The target is a DUF3617 domain-containing protein from Vibrionaceae.

Target sequence: MKRKLLGLLMFSFPCLALSSGGYEVSVMVKDAEKELIFPSLEMPFFGQTVISHAGDCAYSGKLTQESETTIRLEGKMSCHYKEGDSFMDMPALSLDGSGQVASIELGDGDAHMWKYNVEVKPIN

Starting minibinder sequence: MELILIRSGAKFRAYFEKDNDDEIIIVLVPENDEKKILLKITFSKNSISYKALLEKDAKFKLKASEDKYTAELIKKDGKLYAYVSQ

Modelled complex:
Amino acid sequence: MKRKLLGLLMFSFPCLALSSGGYEVSVMVKDAEKELIFPSLEMPFFGQTVISHAGDCAYSGKLTQESETTIRLEGKMSCHYKEGDSFMDMPALSLDGSGQVASIELGDGDAHMWKYNVEVKPIN
Amino acid sequence: MELILIRSGAKFRAYFEKDNDDEIIIVLVPENDEKKILLKITFSKNSISYKALLEKDAKFKLKASEDKYTAELIKKDGKLYAYVSQ
């Protein structure tokens, strides 16, 4: 009969997913034997750069929406040691927006020279 | 760059979406649903790891938690080998 209005109201629930509080990003970088665990980055808006610090290094992250279900994390790391400065563009990661862990290890043969670990979780 | 997929019971595919002078893009998908991206990695030409992927043998490991899988990618002799496990 005339109960279709209730179904239309329930169909409006996708708006709650669009109004999420953004994403929390946890970053770990390992370079040889040095492990840097960055305090979580809260990224409430796409396109906004957020910075986190660990040791002598700063990680700068930016999230953008790549598709309806995919977010893109762009990261940069800079370190200021006594022996010199280091700047590194991280590989960009396209991830599912529901929450995901991604890890990249770059090595020479069996040695792991570098590791980049990221966890991205929606903030509800 | 040629992709050689080596699987150990895993139901995944890894492929190059781009492999050119500006970017190398690696995509990991379920074997049965290429629309579902488990992980996509973009190496820009300004990334420190980009030159290693182009010019040198390299090994790197990819993890994604959705299906709790691990893929190891080994670039050797101009070929990319993907060892995928769960």

All the structures and outcomes here are computed predictions, with no measurement of binding behind them.

K63P, in the binder's fifth strand, is computed to be unfavorable relative to the starting design, our initial baseline. The lysine only grazes target V101, yet with proline the binder has no reliably predicted position on the target. Proline lacks an amide hydrogen and restricts the backbone, so it probably disturbs the strand itself. The baseline keeps K63.

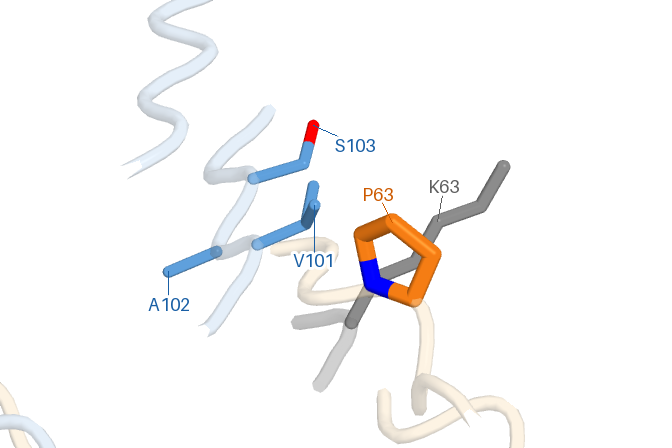
K63P laid onto the earlier design's pose, with the old side chain in gray, the new one in orange, and target V101, A102 and S103 in blue. These views use one predicted model apiece and draw its polar contacts as dashes; the text follows the consensus of the predictions, so the two can differ.

The double mutation I41F+S65K is computed to be strongly unfavorable. In the baseline, binder I41 on the fourth strand rests against target L93, and the binder's loop residue S65 brushes target Q100 and V101. The variant yields no trustworthy model of the complex. A ring at position 41 may be too bulky, but the two mutations cannot be judged separately, and neither is kept.

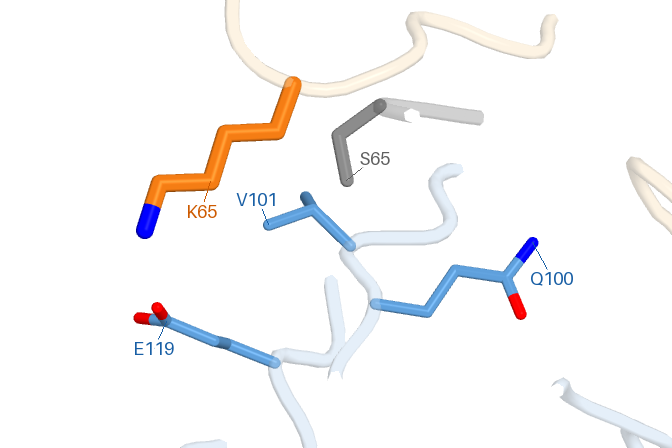
S65K laid onto the earlier design's pose, with target Q100, V101 and E119.

I48F, in a binder loop, is computed to be about neutral. Isoleucine and phenylalanine both lie against target M88, so the larger hydrophobic side chain seems to fit without adding anything useful. I48 stays.

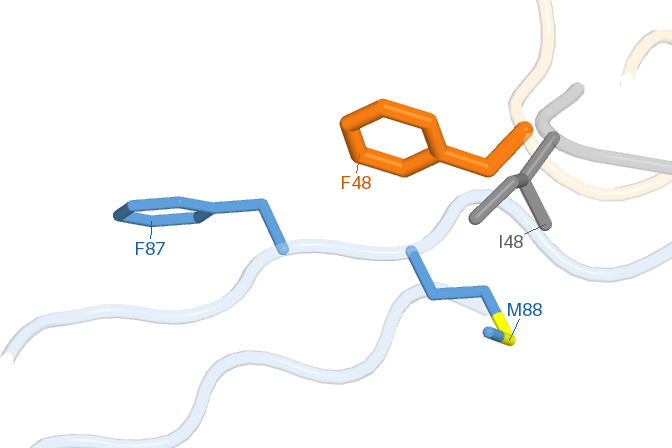
I48F with target F87 and M88.

Back on the fourth strand, I41P is computed to be strongly unfavorable and is dropped. Where isoleucine packed against target L93, proline leaves no dependable pose to inspect. The binder's flanking residues, K40 and T42, make backbone hydrogen bonds to target S94 and A92 in the baseline, and a proline between them plausibly distorts that strand pairing.

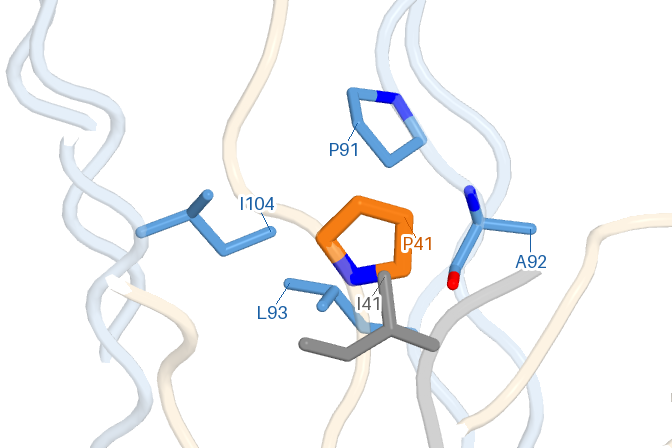
I41P laid onto the earlier design's pose, with target P91, A92, L93 and I104.

K63S is computed to be favorable and becomes the baseline. In place of the lysine's glancing contact with target V101, the serine makes a backbone-to-backbone hydrogen bond with target S103. Nearby, binder L62 gains packing against target I104, and binder E66 against target V101. Because the new bond involves the main chain, the benefit seems to come from the fifth strand settling along the target's strand, with no evident role for the serine hydroxyl.

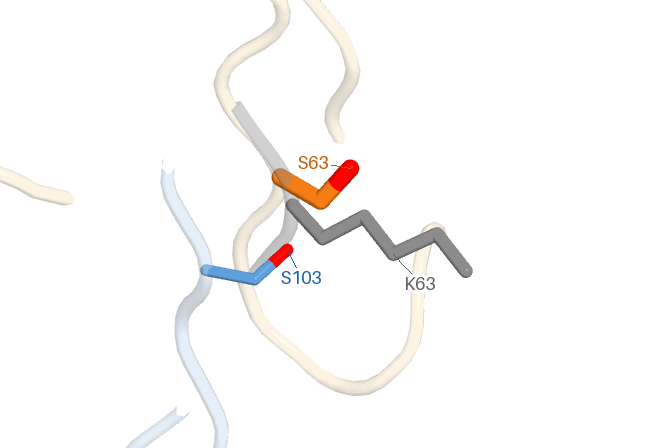
K63S with target S103.

On that background, I41V is computed to be favorable and is carried forward. Binder I41 by now touches both L93 and I104 of the target, and valine keeps both partners, so the contacts alone do not explain the gain. Valine is β-branched, well suited to a strand and one carbon smaller, which may let it fit more comfortably against these aliphatic side chains.

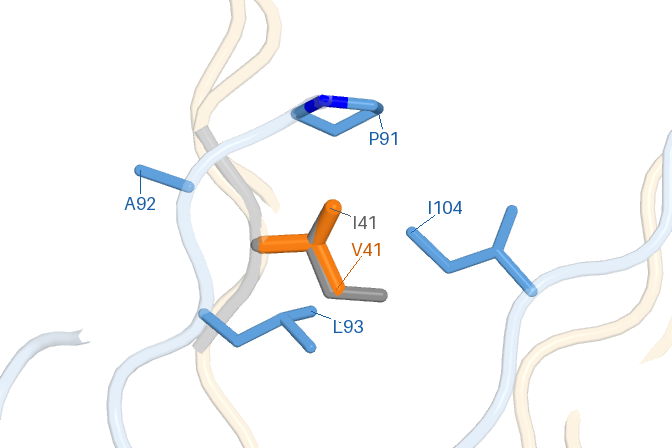
I41V with target P91, A92, L93 and I104.

Two residues earlier in the same strand, L39F is computed to be strongly unfavorable. The leucine packs against target A102; phenylalanine retains that contact and reaches target L93 and L95 too. Meanwhile, binder S47 loses its contact with target D89. The ring may act as a wedge, adding local packing at the expense of the fit farther along the interface. The baseline keeps L39.

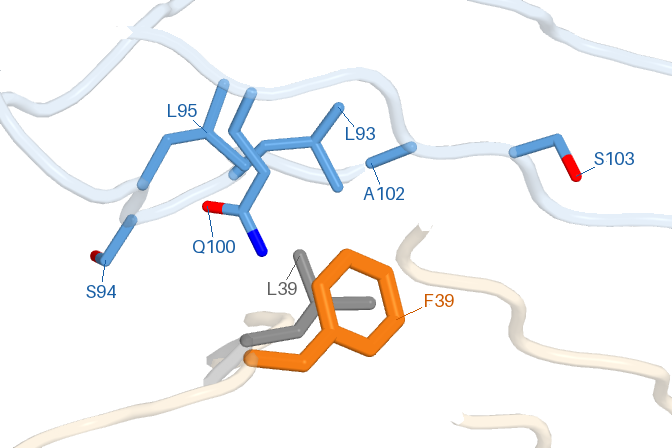
L39F with target L93, S94, L95, Q100, A102 and S103.

K40Y+I48V, which changes both the fourth strand and the loop after it, is computed to be strongly unfavorable. Tyrosine preserves the backbone hydrogen bond and packing of binder K40 with target S94, but without a positive charge it loses the salt bridge to target E66. Valine at binder position 48 still touches target M88 but gives up the isoleucine's packing against target W114 and its backbone bond to target D89. Binder S47 also leaves D89. Either mutation could account for the result, and both are discarded.

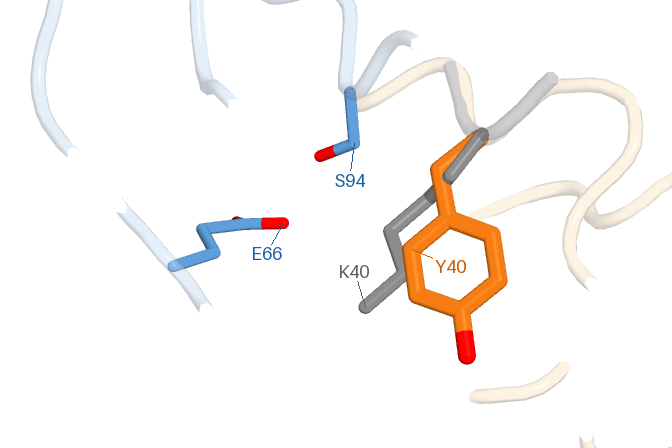
K40Y with target E66 and S94.

The loop mutation S49E is computed to be unfavorable. The serine makes only light contact with target P91 and W114, whereas glutamate lies against target M88. Binder I48 loses both its own packing on M88 and its backbone bond to target D89, and binder S47 loses D89 as well. The longer, charged side chain appears to rearrange the loop and displace a hydrophobic neighbor better suited to methionine. S49 is retained.

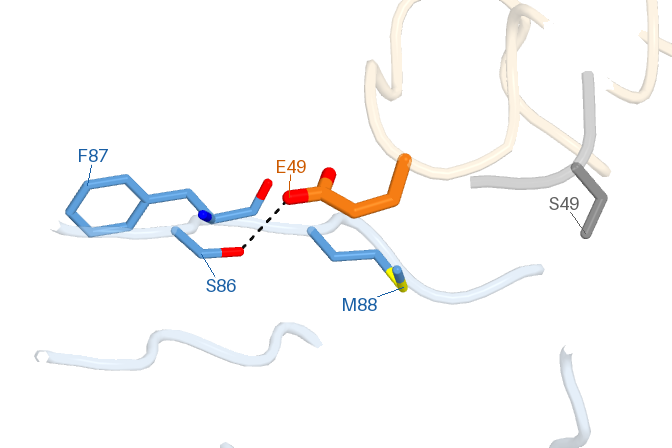
S49E with target S86, F87 and M88, the old binder laid onto the new pose.

With L39T, the outcome is computed to be strongly unfavorable. The leucine's packing against target A102 gives way to a hydrogen bond with target Q100, and the pose shifts. Binder S49 gains packing on target P91, and binder K61 a backbone hydrogen bond to target S103. However, binder S47 and I48 both let go of target D89, and I48 also leaves target W114. Taken with L39F, this suggests that leucine has the size and nonpolar character to seat the strand while keeping the loop engaged. It stays in the baseline.

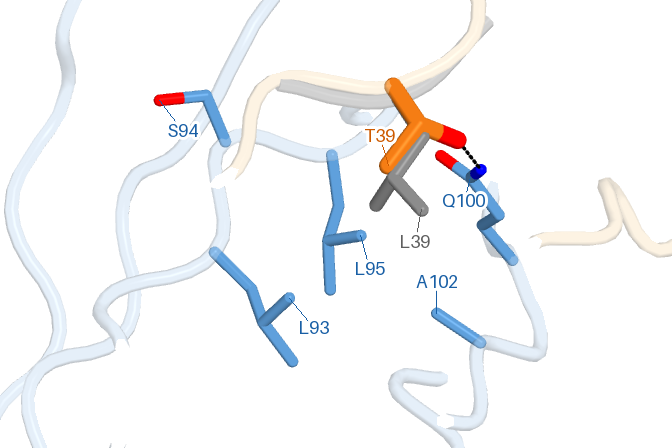
L39T with target L93, S94, L95, Q100 and A102.

On the fifth strand, K61Y is computed to be strongly unfavorable and is not kept. Tyrosine maintains the lysine's backbone bond to target E105 and adds packing against that residue, while binder F60 gains contact with target I104. The losses are again in the binder's loop: S47 no longer touches target D89, and I48 loses its backbone bond to D89 and its packing on target W114. The added strand contacts apparently do not compensate for a loosened loop.

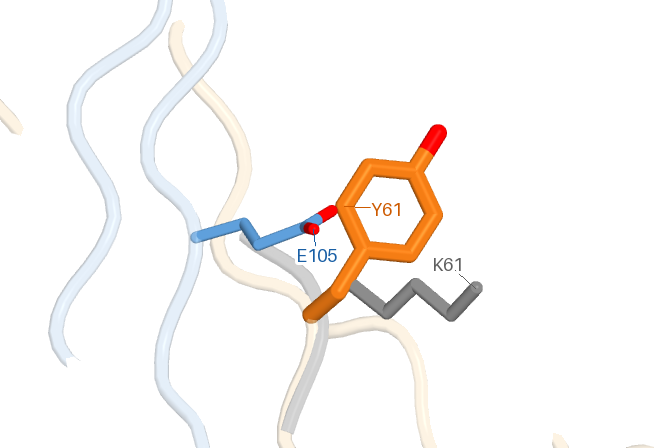
K61Y with target E105.

Reversing a binder charge with E66K is computed to be strongly unfavorable. The glutamate, in the loop after the fifth strand, packs against target V101 and shares a backbone hydrogen bond with it. Lysine instead packs against target D96 and hydrogen-bonds to target S98. Attraction to the aspartate may draw this segment away from its backbone pairing. The baseline is unchanged.

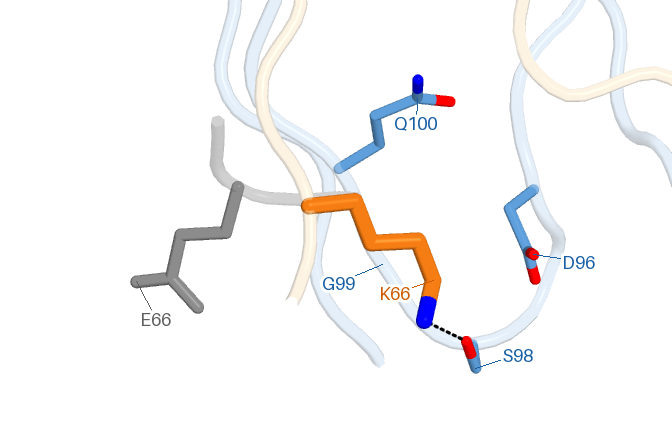
E66K with target D96, S98, G99 and Q100, the old binder laid onto the new pose.

D19E, a conservative mutation in the binder's second strand, is computed to be strongly unfavorable. Neither aspartate nor glutamate makes a persistent contact with the target, so the interface offers no explanation. An effect on the binder's own fold is possible, though that is conjecture. D19 remains.

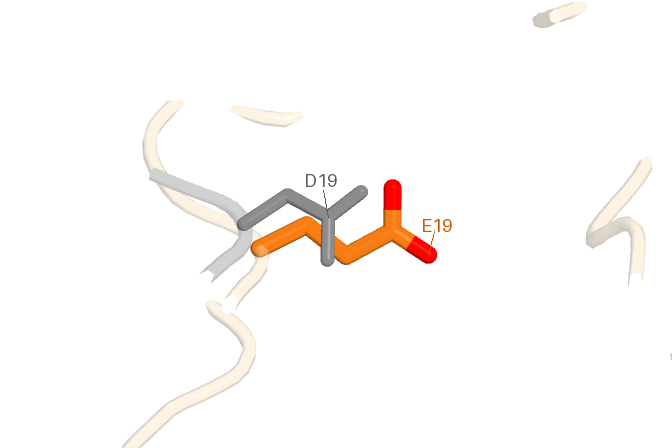
D19E, with no target residue close enough to be drawn.

F16L+L54K is computed to be favorable, and both mutations join the baseline. Position 16 lies in the binder's second strand and position 54 in its helix, and neither has a steady contact with the target before or after. A smaller hydrophobe might ease internal packing, or lysine might suit the helix better, but the contacts do not account for the gain and neither mutation can be credited alone.

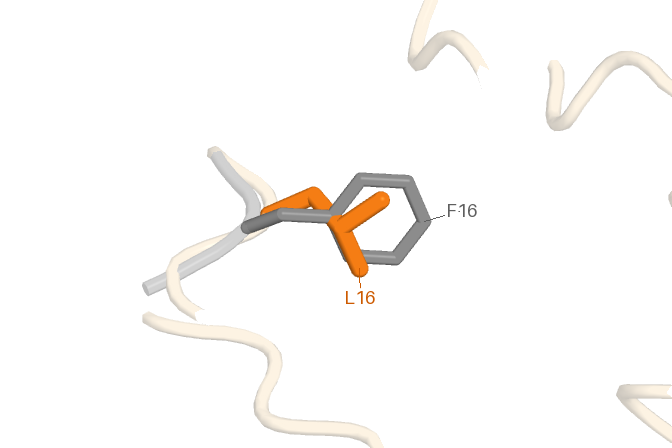
F16L, with no target residue near enough to show.

R7K+S63K is computed to be roughly neutral, leaving the baseline as it is. Binder position 7, in a loop, has no lasting target contact with either side chain. The restored K63 keeps the serine's backbone bond to target S103 and adds a salt bridge to target E105, with no net benefit for the pair of mutations. Lysine can therefore support the strand pairing in this background, which suggests that the earlier gain from K63S reflects establishing that pairing more than a specific need for serine.

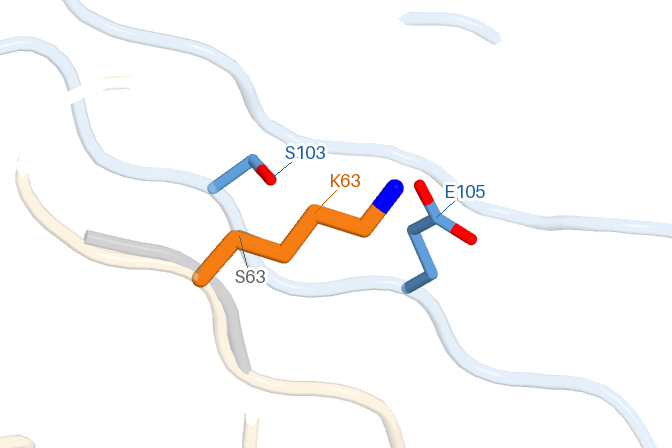
S63K with target S103 and E105.

Removing a binder side chain with E66G is computed to make little difference, and the baseline keeps its glutamate. Glycine loses the packing against target V101 but preserves the backbone hydrogen bond to it. E66K, on an earlier baseline, lost both, so the main-chain bond looks like the more important interaction here, and the negative charge seems dispensable.

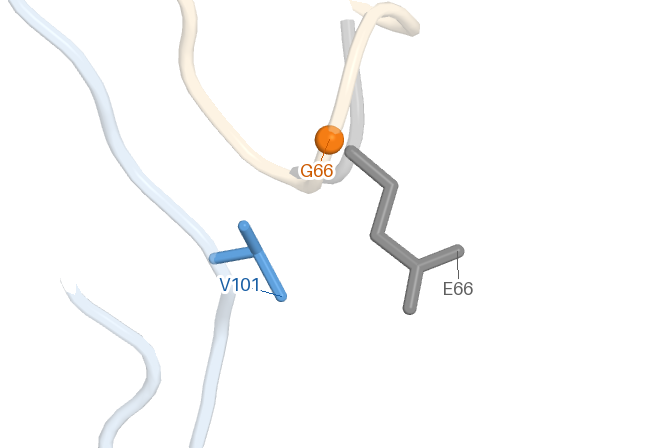
E66G with target V101.

The best design of the series carries F16L+I41V+L54K+K63S. It is computed to be far more favorable than the starting design, and its interface is predicted with confidence.

Final sequence: MELILIRSGAKFRAYLEKDNDDEIIIVLVPENDEKKILLKVTFSKNSISYKALKEKDAKFKLSASEDKYTAELIKKDGKLYAYVSQ

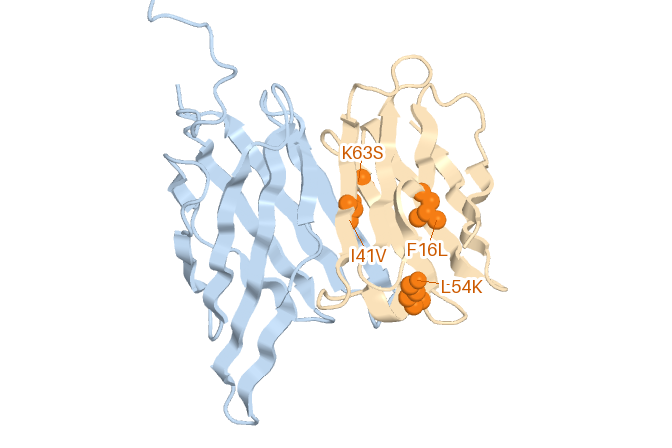
The whole final complex, with the target in pale blue, the binder in pale orange and the side chains that differ from the start as orange spheres.

For this target, the predictions favor a binder that pairs its backbone with two target strands. On one side, binder L38, K40 and T42 make backbone hydrogen bonds to target Q100, S94 and A92. On the other, binder K59, K61 and S63 pair with target G107, E105 and S103, and binder S65 and E66 extend the pairing to target V101. At binder positions 63 and 66, keeping those bonds seems to matter more than the side chain: serine or, in a suitable background, lysine serves at 63, and glutamate or glycine at 66.

Against the target's hydrophobic strand residues, the predictions favor modest aliphatic side chains, with leucine at binder position 39 on target A102 and valine at 41 on target L93 and I104. Binder F43, F60 and L62 add packing against target P91, L106 and I104, respectively. The modelled polar contacts call for a positive charge at binder position 40, opposite target E66, and a hydrogen-bond partner for target R72, supplied by binder T42. The binder's loop should stay seated, with S47 against target D89 and a hydrophobe such as I48 touching target M88, M90 and W114 while its backbone bonds to D89.

The predictions disfavor proline in either pairing strand, an aromatic or small polar residue at binder position 39, tyrosine at 61, glutamate at 49 and lysine at 66. Several of these add a local contact while the binder's loop comes away from target D89, so any new contact should be weighed against what is lost elsewhere. Positions away from the interface also deserve care, since even the small step from aspartate to glutamate at binder position 19 carries a large predicted cost.